# Nanobody substitutions at the surface of a ParB N-terminal domain

The nanobody covered a patch of helix, strand and loop on a ParB N-terminal domain-containing protein from Actinomycetes, where aromatic and aliphatic side chains lay beside acidic loops. All structures and binding outcomes described here were computed, and none was measured.

Target sequence: MSQREFFQFLAYRWDVTKAQQIAATLPVHRFDPQPWFGWLNAVALNEEHISTVDLDRPIIAVRLREAEGNAMIIDGWHRIARAQREGVTALPIVVLSEDQEYQVRIFGGDKPGKHGS

Starting nanobody sequence: QVQLQESGGGLVQAGGSLRLSCAASGRTSNIILMGWFRQAPGKEREFVAAVTLRRDKTYNADSVKGRFTISRDNAKNTVSLQMNSLKPEDTAVYYCAALAARGDGILLEFYWGQGTQVTVSS

Residues were numbered sequentially along each chain, without an antibody numbering scheme. Each round introduced substitutions into the running best nanobody and was compared with it.

## Round 1: I32L and E109D

With I32L in CDR1 and E109D in CDR3, the modelled interface deteriorated. Ile32 had rested against target Ala67, and Glu109 had grazed target Trp39. Both substitutions were chemically conservative, yet no reliable complex was predicted, so the cause remained unclear. The starting design was kept.

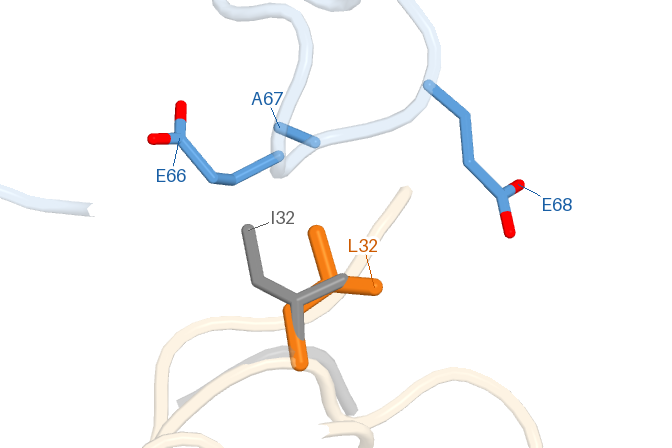
I32L near target Glu66, Ala67 and Glu68, with the old side chain in gray, the new one in orange and target residues in blue. The close-ups each come from a single predicted structure, whose polar contacts are dashed; the text follows the consensus of the predictions, so the two can differ.

## Round 2: A101K

The CDR3 substitution A101K was predicted to be beneficial. Ala101 had scarcely reached target Ala67 and Asn70, whereas the longer, positively charged lysine packed against Ala67 and Glu68 and formed a salt bridge with the latter. Fuller contact with this acidic loop probably helped, although charge and packing were not separated. This variant became the running best.

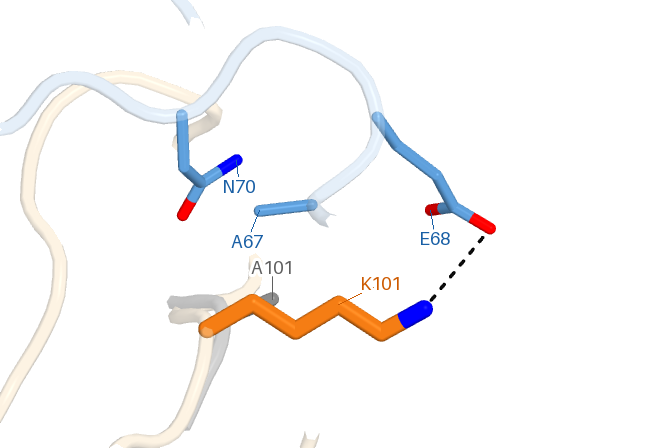
A101K beside target Ala67, Glu68 and Asn70.

## Round 3: L99Y and E109W

Combining L99Y and E109W in CDR3 was predicted to be highly deleterious. Leu99 had packed against target Trp39, which Glu109 only brushed. Two larger aromatic side chains may have crowded that tryptophan, but the variant gave no dependable binding geometry to inspect and was discarded.

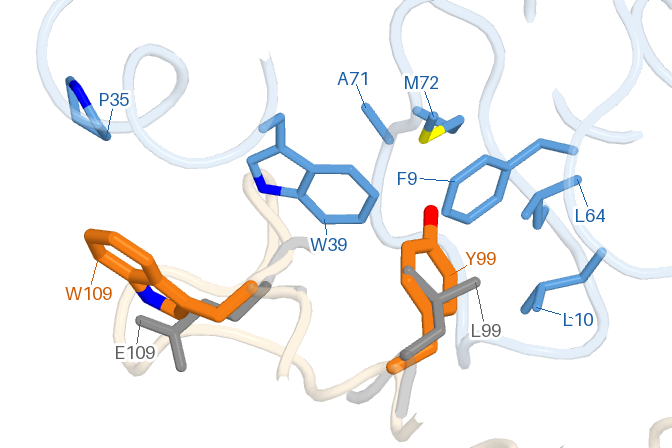
L99Y and E109W with target Phe9, Leu10, Pro35, Trp39, Leu64, Ala71 and Met72.

## Round 4: R55K and L108S

After R55K in CDR2 and L108S in CDR3, the modelled interface deteriorated sharply. Arg55 had lain against target Asp110. Leu108 had contacted target Trp39, Leu64, Ala67, Asn70, Ala71 and Met72, with a backbone hydrogen bond to Ala71. Small, polar serine seemed a poor match for this largely hydrophobic site, but no reliable complex emerged and the two effects could not be separated. Neither substitution was kept.

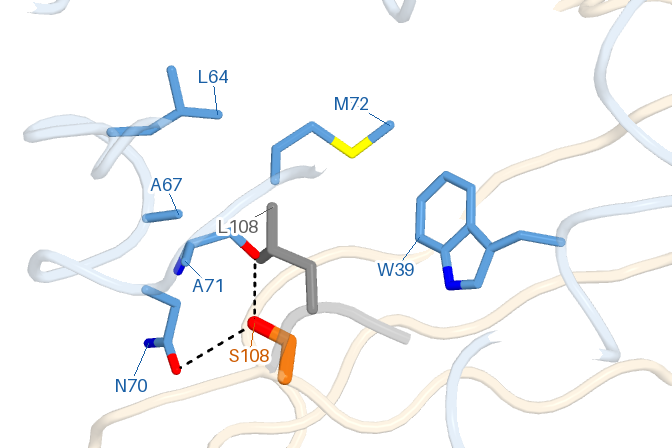
L108S among target Trp39, Leu64, Ala67, Asn70, Ala71 and Met72.

## Round 5: L33Y and R102Y

L33Y in CDR1 and R102Y in CDR3 were together predicted to be very harmful. Leu33 had packed against target Leu10 and Tyr12, while the Arg102 backbone had hydrogen-bonded to target Asn70. The rigid rings may have fitted poorly at either position, but the variant could not be placed on the target with confidence. The running best was unchanged.

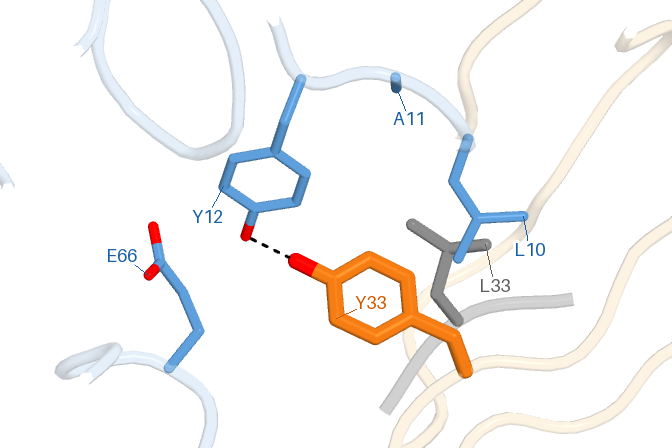
L33Y near target Leu10, Ala11, Tyr12 and Glu66.

## Round 6: I106T and L107Q

The modelled interface improved with I106T and L107Q in CDR3. Thr106 preserved the backbone hydrogen bond to target Ala71. Leu107 had packed against target Pro35 and Trp36; glutamine kept the Trp36 contact, hydrogen-bonded to that residue and bonded through its backbone to Asn70. Nanobody Tyr59 lost contact with target Phe107. The new bonds suggested that this spot accommodated polar groups, although neither substitution was tested alone. Both were carried forward.

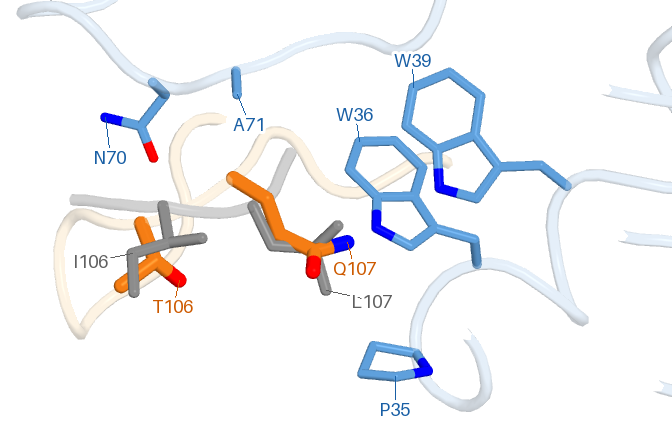
L107Q and I106T with target Pro35, Trp36, Trp39, Asn70 and Ala71.

## Round 7: L108G

On its own, L108G was predicted to be strongly deleterious. Packing against target Trp39, Ala67, Asn70, Ala71 and Met72 disappeared, as did the backbone bond to Ala71, and glycine made only a backbone hydrogen bond to Trp39. Nanobody Lys101 and Arg102 also lost contacts, while Glu44 and Thr106 gained others. The leucine side chain therefore appeared to anchor CDR3, and it was retained.

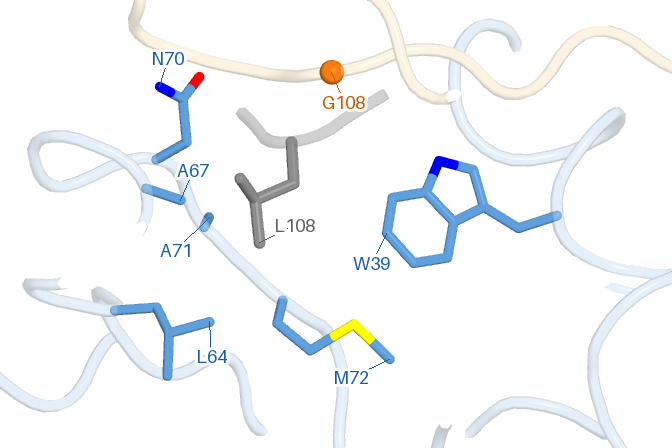
L108G among target Trp39, Leu64, Ala67, Asn70, Ala71 and Met72.

## Round 8: Y59F, L99S and L108W

Y59F in CDR2, with L99S and L108W in CDR3, made the modelled interface deteriorate severely. Tyr59 had contacted target Ala11 and hydrogen-bonded to the backbone of target Gly109, and both leucines had packed against target Trp39. The substitutions removed a hydroxyl, shrank one hydrophobic side chain and enlarged another. Any of these could have contributed, and no trustworthy complex was obtained. All were dropped.

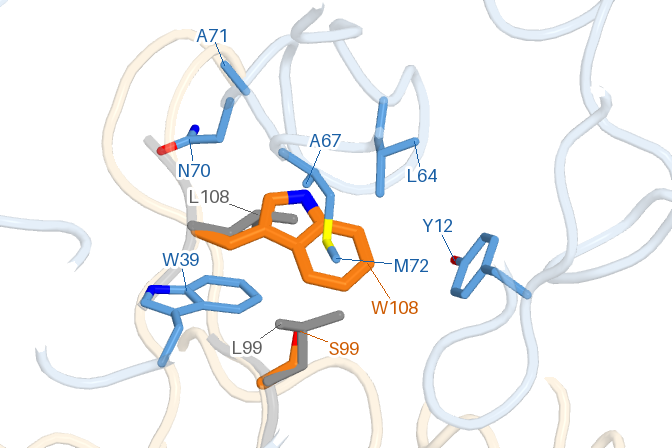
L108W and L99S, with the variant laid onto the earlier design's pose, near target Tyr12, Trp39, Leu64, Ala67, Asn70, Ala71 and Met72.

## Round 9: I32R and L108F

The pair I32R and L108F was predicted to be highly harmful. Ile32 had made only marginal contact with target Glu66 and Ala67, while Leu108 had occupied the site around target Trp39 and Met72. Arginine might have complemented the glutamate, and phenylalanine remained hydrophobic, but no credible binding geometry resulted. The running best stood.

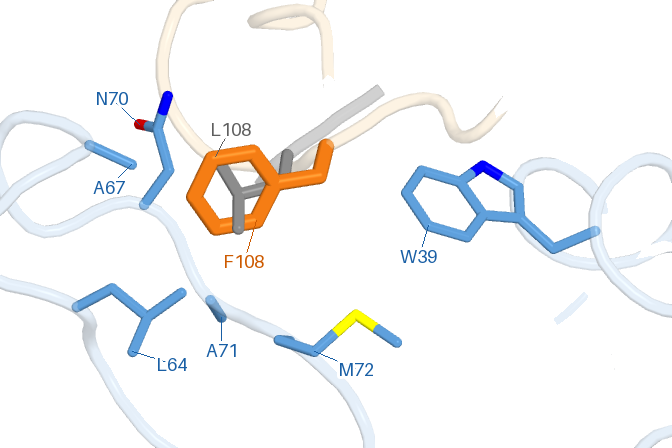
L108F with target Trp39, Leu64, Ala67, Asn70, Ala71 and Met72.

## Round 10: G105I

With G105I in CDR3, the modelled interface deteriorated markedly. Gly105 had lightly touched target Asn70, whereas Ile105 made a backbone hydrogen bond to target Arg63. These contacts did not explain the loss. Glycine permits backbone conformations that branched isoleucine disfavors, and the loop may have needed that freedom. Glycine was kept.

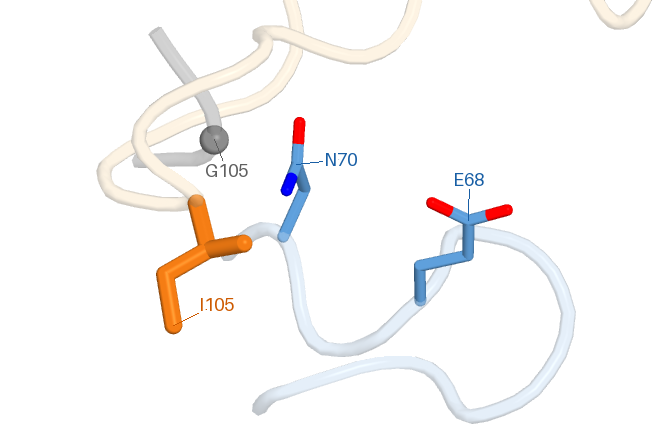
G105I near target Glu68 and Asn70.

## Round 11: R102F

R102F was predicted to be very deleterious. The backbone hydrogen bond from position 102 to target Asn70 gave way to a glancing contact. Elsewhere, nanobody Arg45 gained a hydrogen bond to the backbone of target Asn41, and Gln107 gained packing against target Pro35. Because the lost bond had not involved the side chain, phenylalanine may have acted indirectly by shifting the loop. It was not adopted.

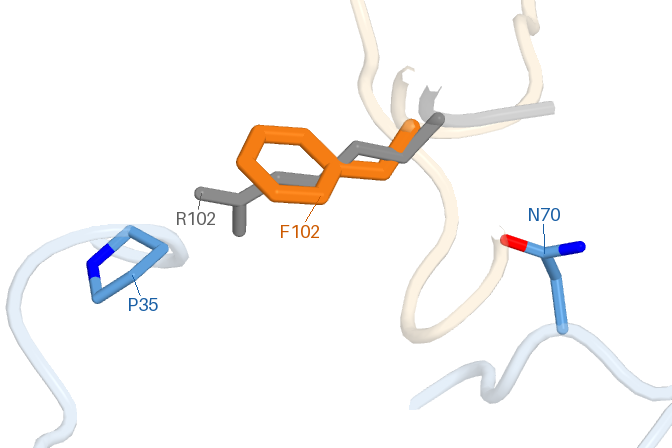
R102F near target Pro35 and Asn70.

## Round 12: I32F and K101A

Together, I32F and K101A were predicted to be neutral. Phe32 packed against target Tyr12, Glu66 and Ala67, where isoleucine had only skimmed the latter two. Ala101 contacted target Ala67 but gave up lysine's packing against Glu68 and Asn70 and its salt bridge. A gain in CDR1 may have offset a loss in CDR3. The running best remained in place.

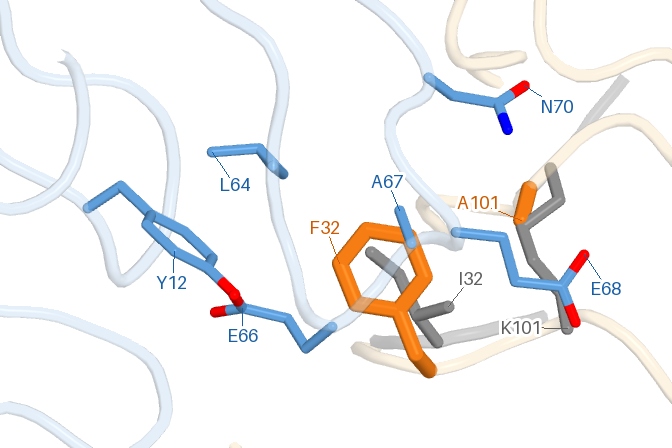
K101A and I32F with target Tyr12, Leu64, Glu66, Ala67, Glu68 and Asn70.

## Round 13: T52D and K101V

T52D in CDR2 and K101V in CDR3 improved the modelled interface greatly. Neither residue at position 52 made persistent contact with the target. Val101 packed against target Ala67 and gave up the salt bridge to Glu68, which paired with nanobody Arg54 instead. Thr106 gained a backbone hydrogen bond to target Asn70, and Gln107 packed against target Pro35. Lysine was thus dispensable in this setting, although the gain could not be assigned to either substitution. Both entered the running best.

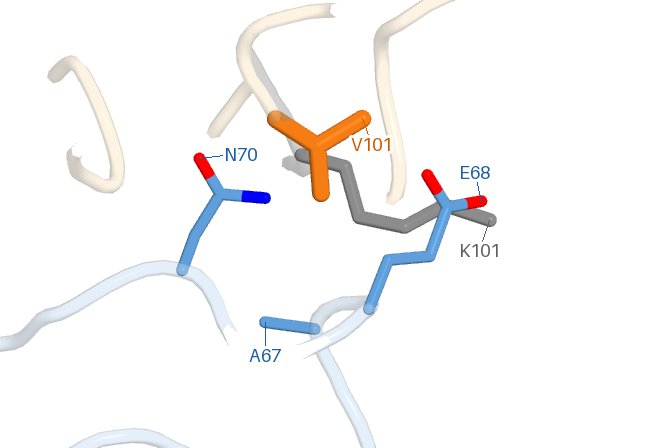
K101V beside target Ala67, Glu68 and Asn70.

## Round 14: L33V, L53W and D56G

L33V in CDR1, with L53W and D56G in CDR2, was predicted to be helpful. Leu33 had contacted target Leu10, and the shorter valine also met Ala11 and Tyr12. Positions 53 and 56 had no lasting target contact before or after. Nanobody Phe37 and Ala50 gained packing against target Leu10, and Ile32 against target Glu66, while the Arg54 salt bridge and backbone bonds from Arg102 and Gly105 were lost. Closer seating around Leu10 may have outweighed those losses, but no substitution was isolated. All three were carried forward.

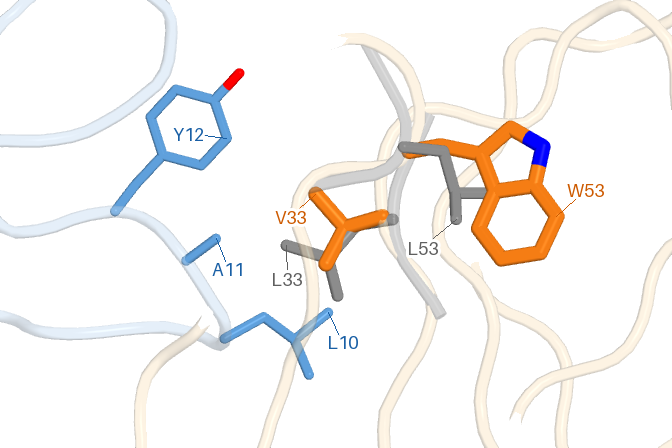
L33V and L53W, with the old binder laid onto the new pose, near target Leu10, Ala11 and Tyr12.

## Round 15: L108F

Introduced alone, L108F was predicted to be severely harmful. Leu108 had packed against target Trp39 and Met72, and with phenylalanine no reliable complex was found. Hydrophobicity alone was apparently insufficient, and the site probably required leucine's size and branched shape. Leucine stayed.

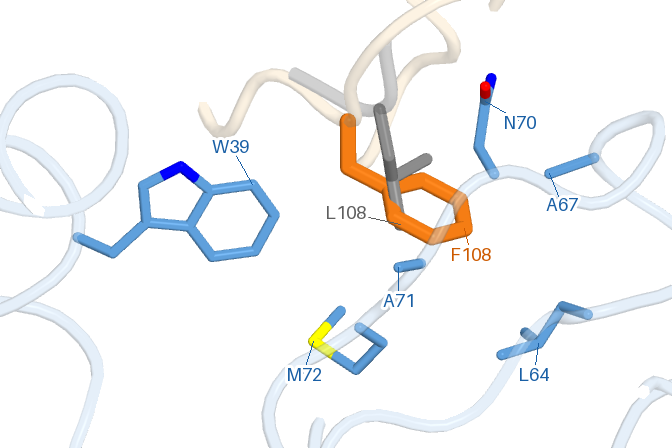
L108F among target Trp39, Leu64, Ala67, Asn70, Ala71 and Met72.

## Round 16: T106L and E109Q

T106L and E109Q were jointly predicted to be harmless, with no clear gain. Thr106 had grazed target Asn70, whereas Leu106 formed a backbone hydrogen bond with target Ala71. Gln109, like glutamate, only brushed target Trp39. Nanobody Val101 and Arg102 gained contacts, Ile32 lost its packing, and Gln107 exchanged one hydrogen bond for another. These shifts may have balanced out, and neither substitution was adopted.

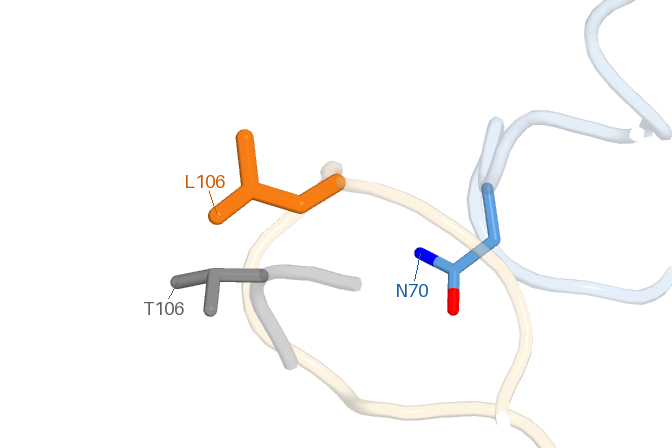
T106L beside target Asn70.

## The final design and what the predictions favored

The best design came from round 14 and differed from the start by L33V, T52D, L53W, D56G, A101V, I106T and L107Q. Its interface was modelled with confidence and was predicted to be far better than the starting one.

Final nanobody sequence: QVQLQESGGGLVQAGGSLRLSCAASGRTSNIIVMGWFRQAPGKEREFVAAVDWRRGKTYNADSVKGRFTISRDNAKNTVSLQMNSLKPEDTAVYYCAALAVRGDGTQLEFYWGQGTQVTVSS

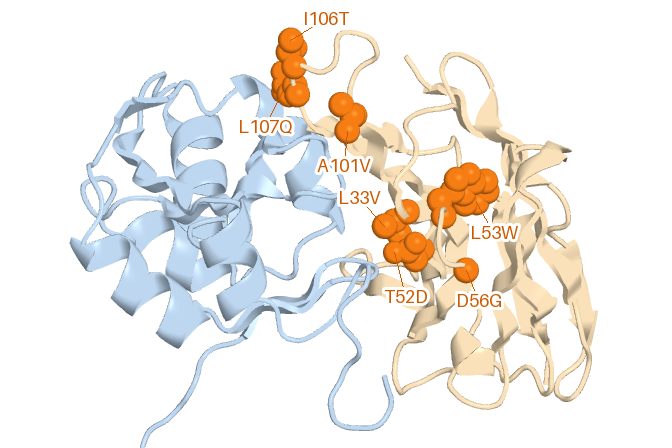
The whole final complex, with the target in pale blue, the binder in pale orange and side chains that differ from the start as orange spheres.

The predictions favored hydrophobic cover of target Leu10 and Trp39. Nanobody Val33, Phe37, Phe47 and Ala50 gathered around Leu10, while Leu99 and Phe110 contacted both residues, and Trp112 lay against target Asn41 and Ala42. The clearest preference was for leucine at nanobody position 108, against target Trp39 and Met72.

Around this core, the favored design had compact aliphatic side chains at positions 32 and 101 against target Ala67, backbone hydrogen bonds from Gly105 and Gln107 to target Asn70, and a salt bridge from Arg55 to target Asp110. It needed no salt bridge to target Glu68. The predictions argued against shrinking or enlarging Leu108, and against replacing Gly105 with isoleucine or Arg102 with an aromatic residue. Tyrosine at position 33 or 99 was also suspect, though it was tested only alongside other substitutions.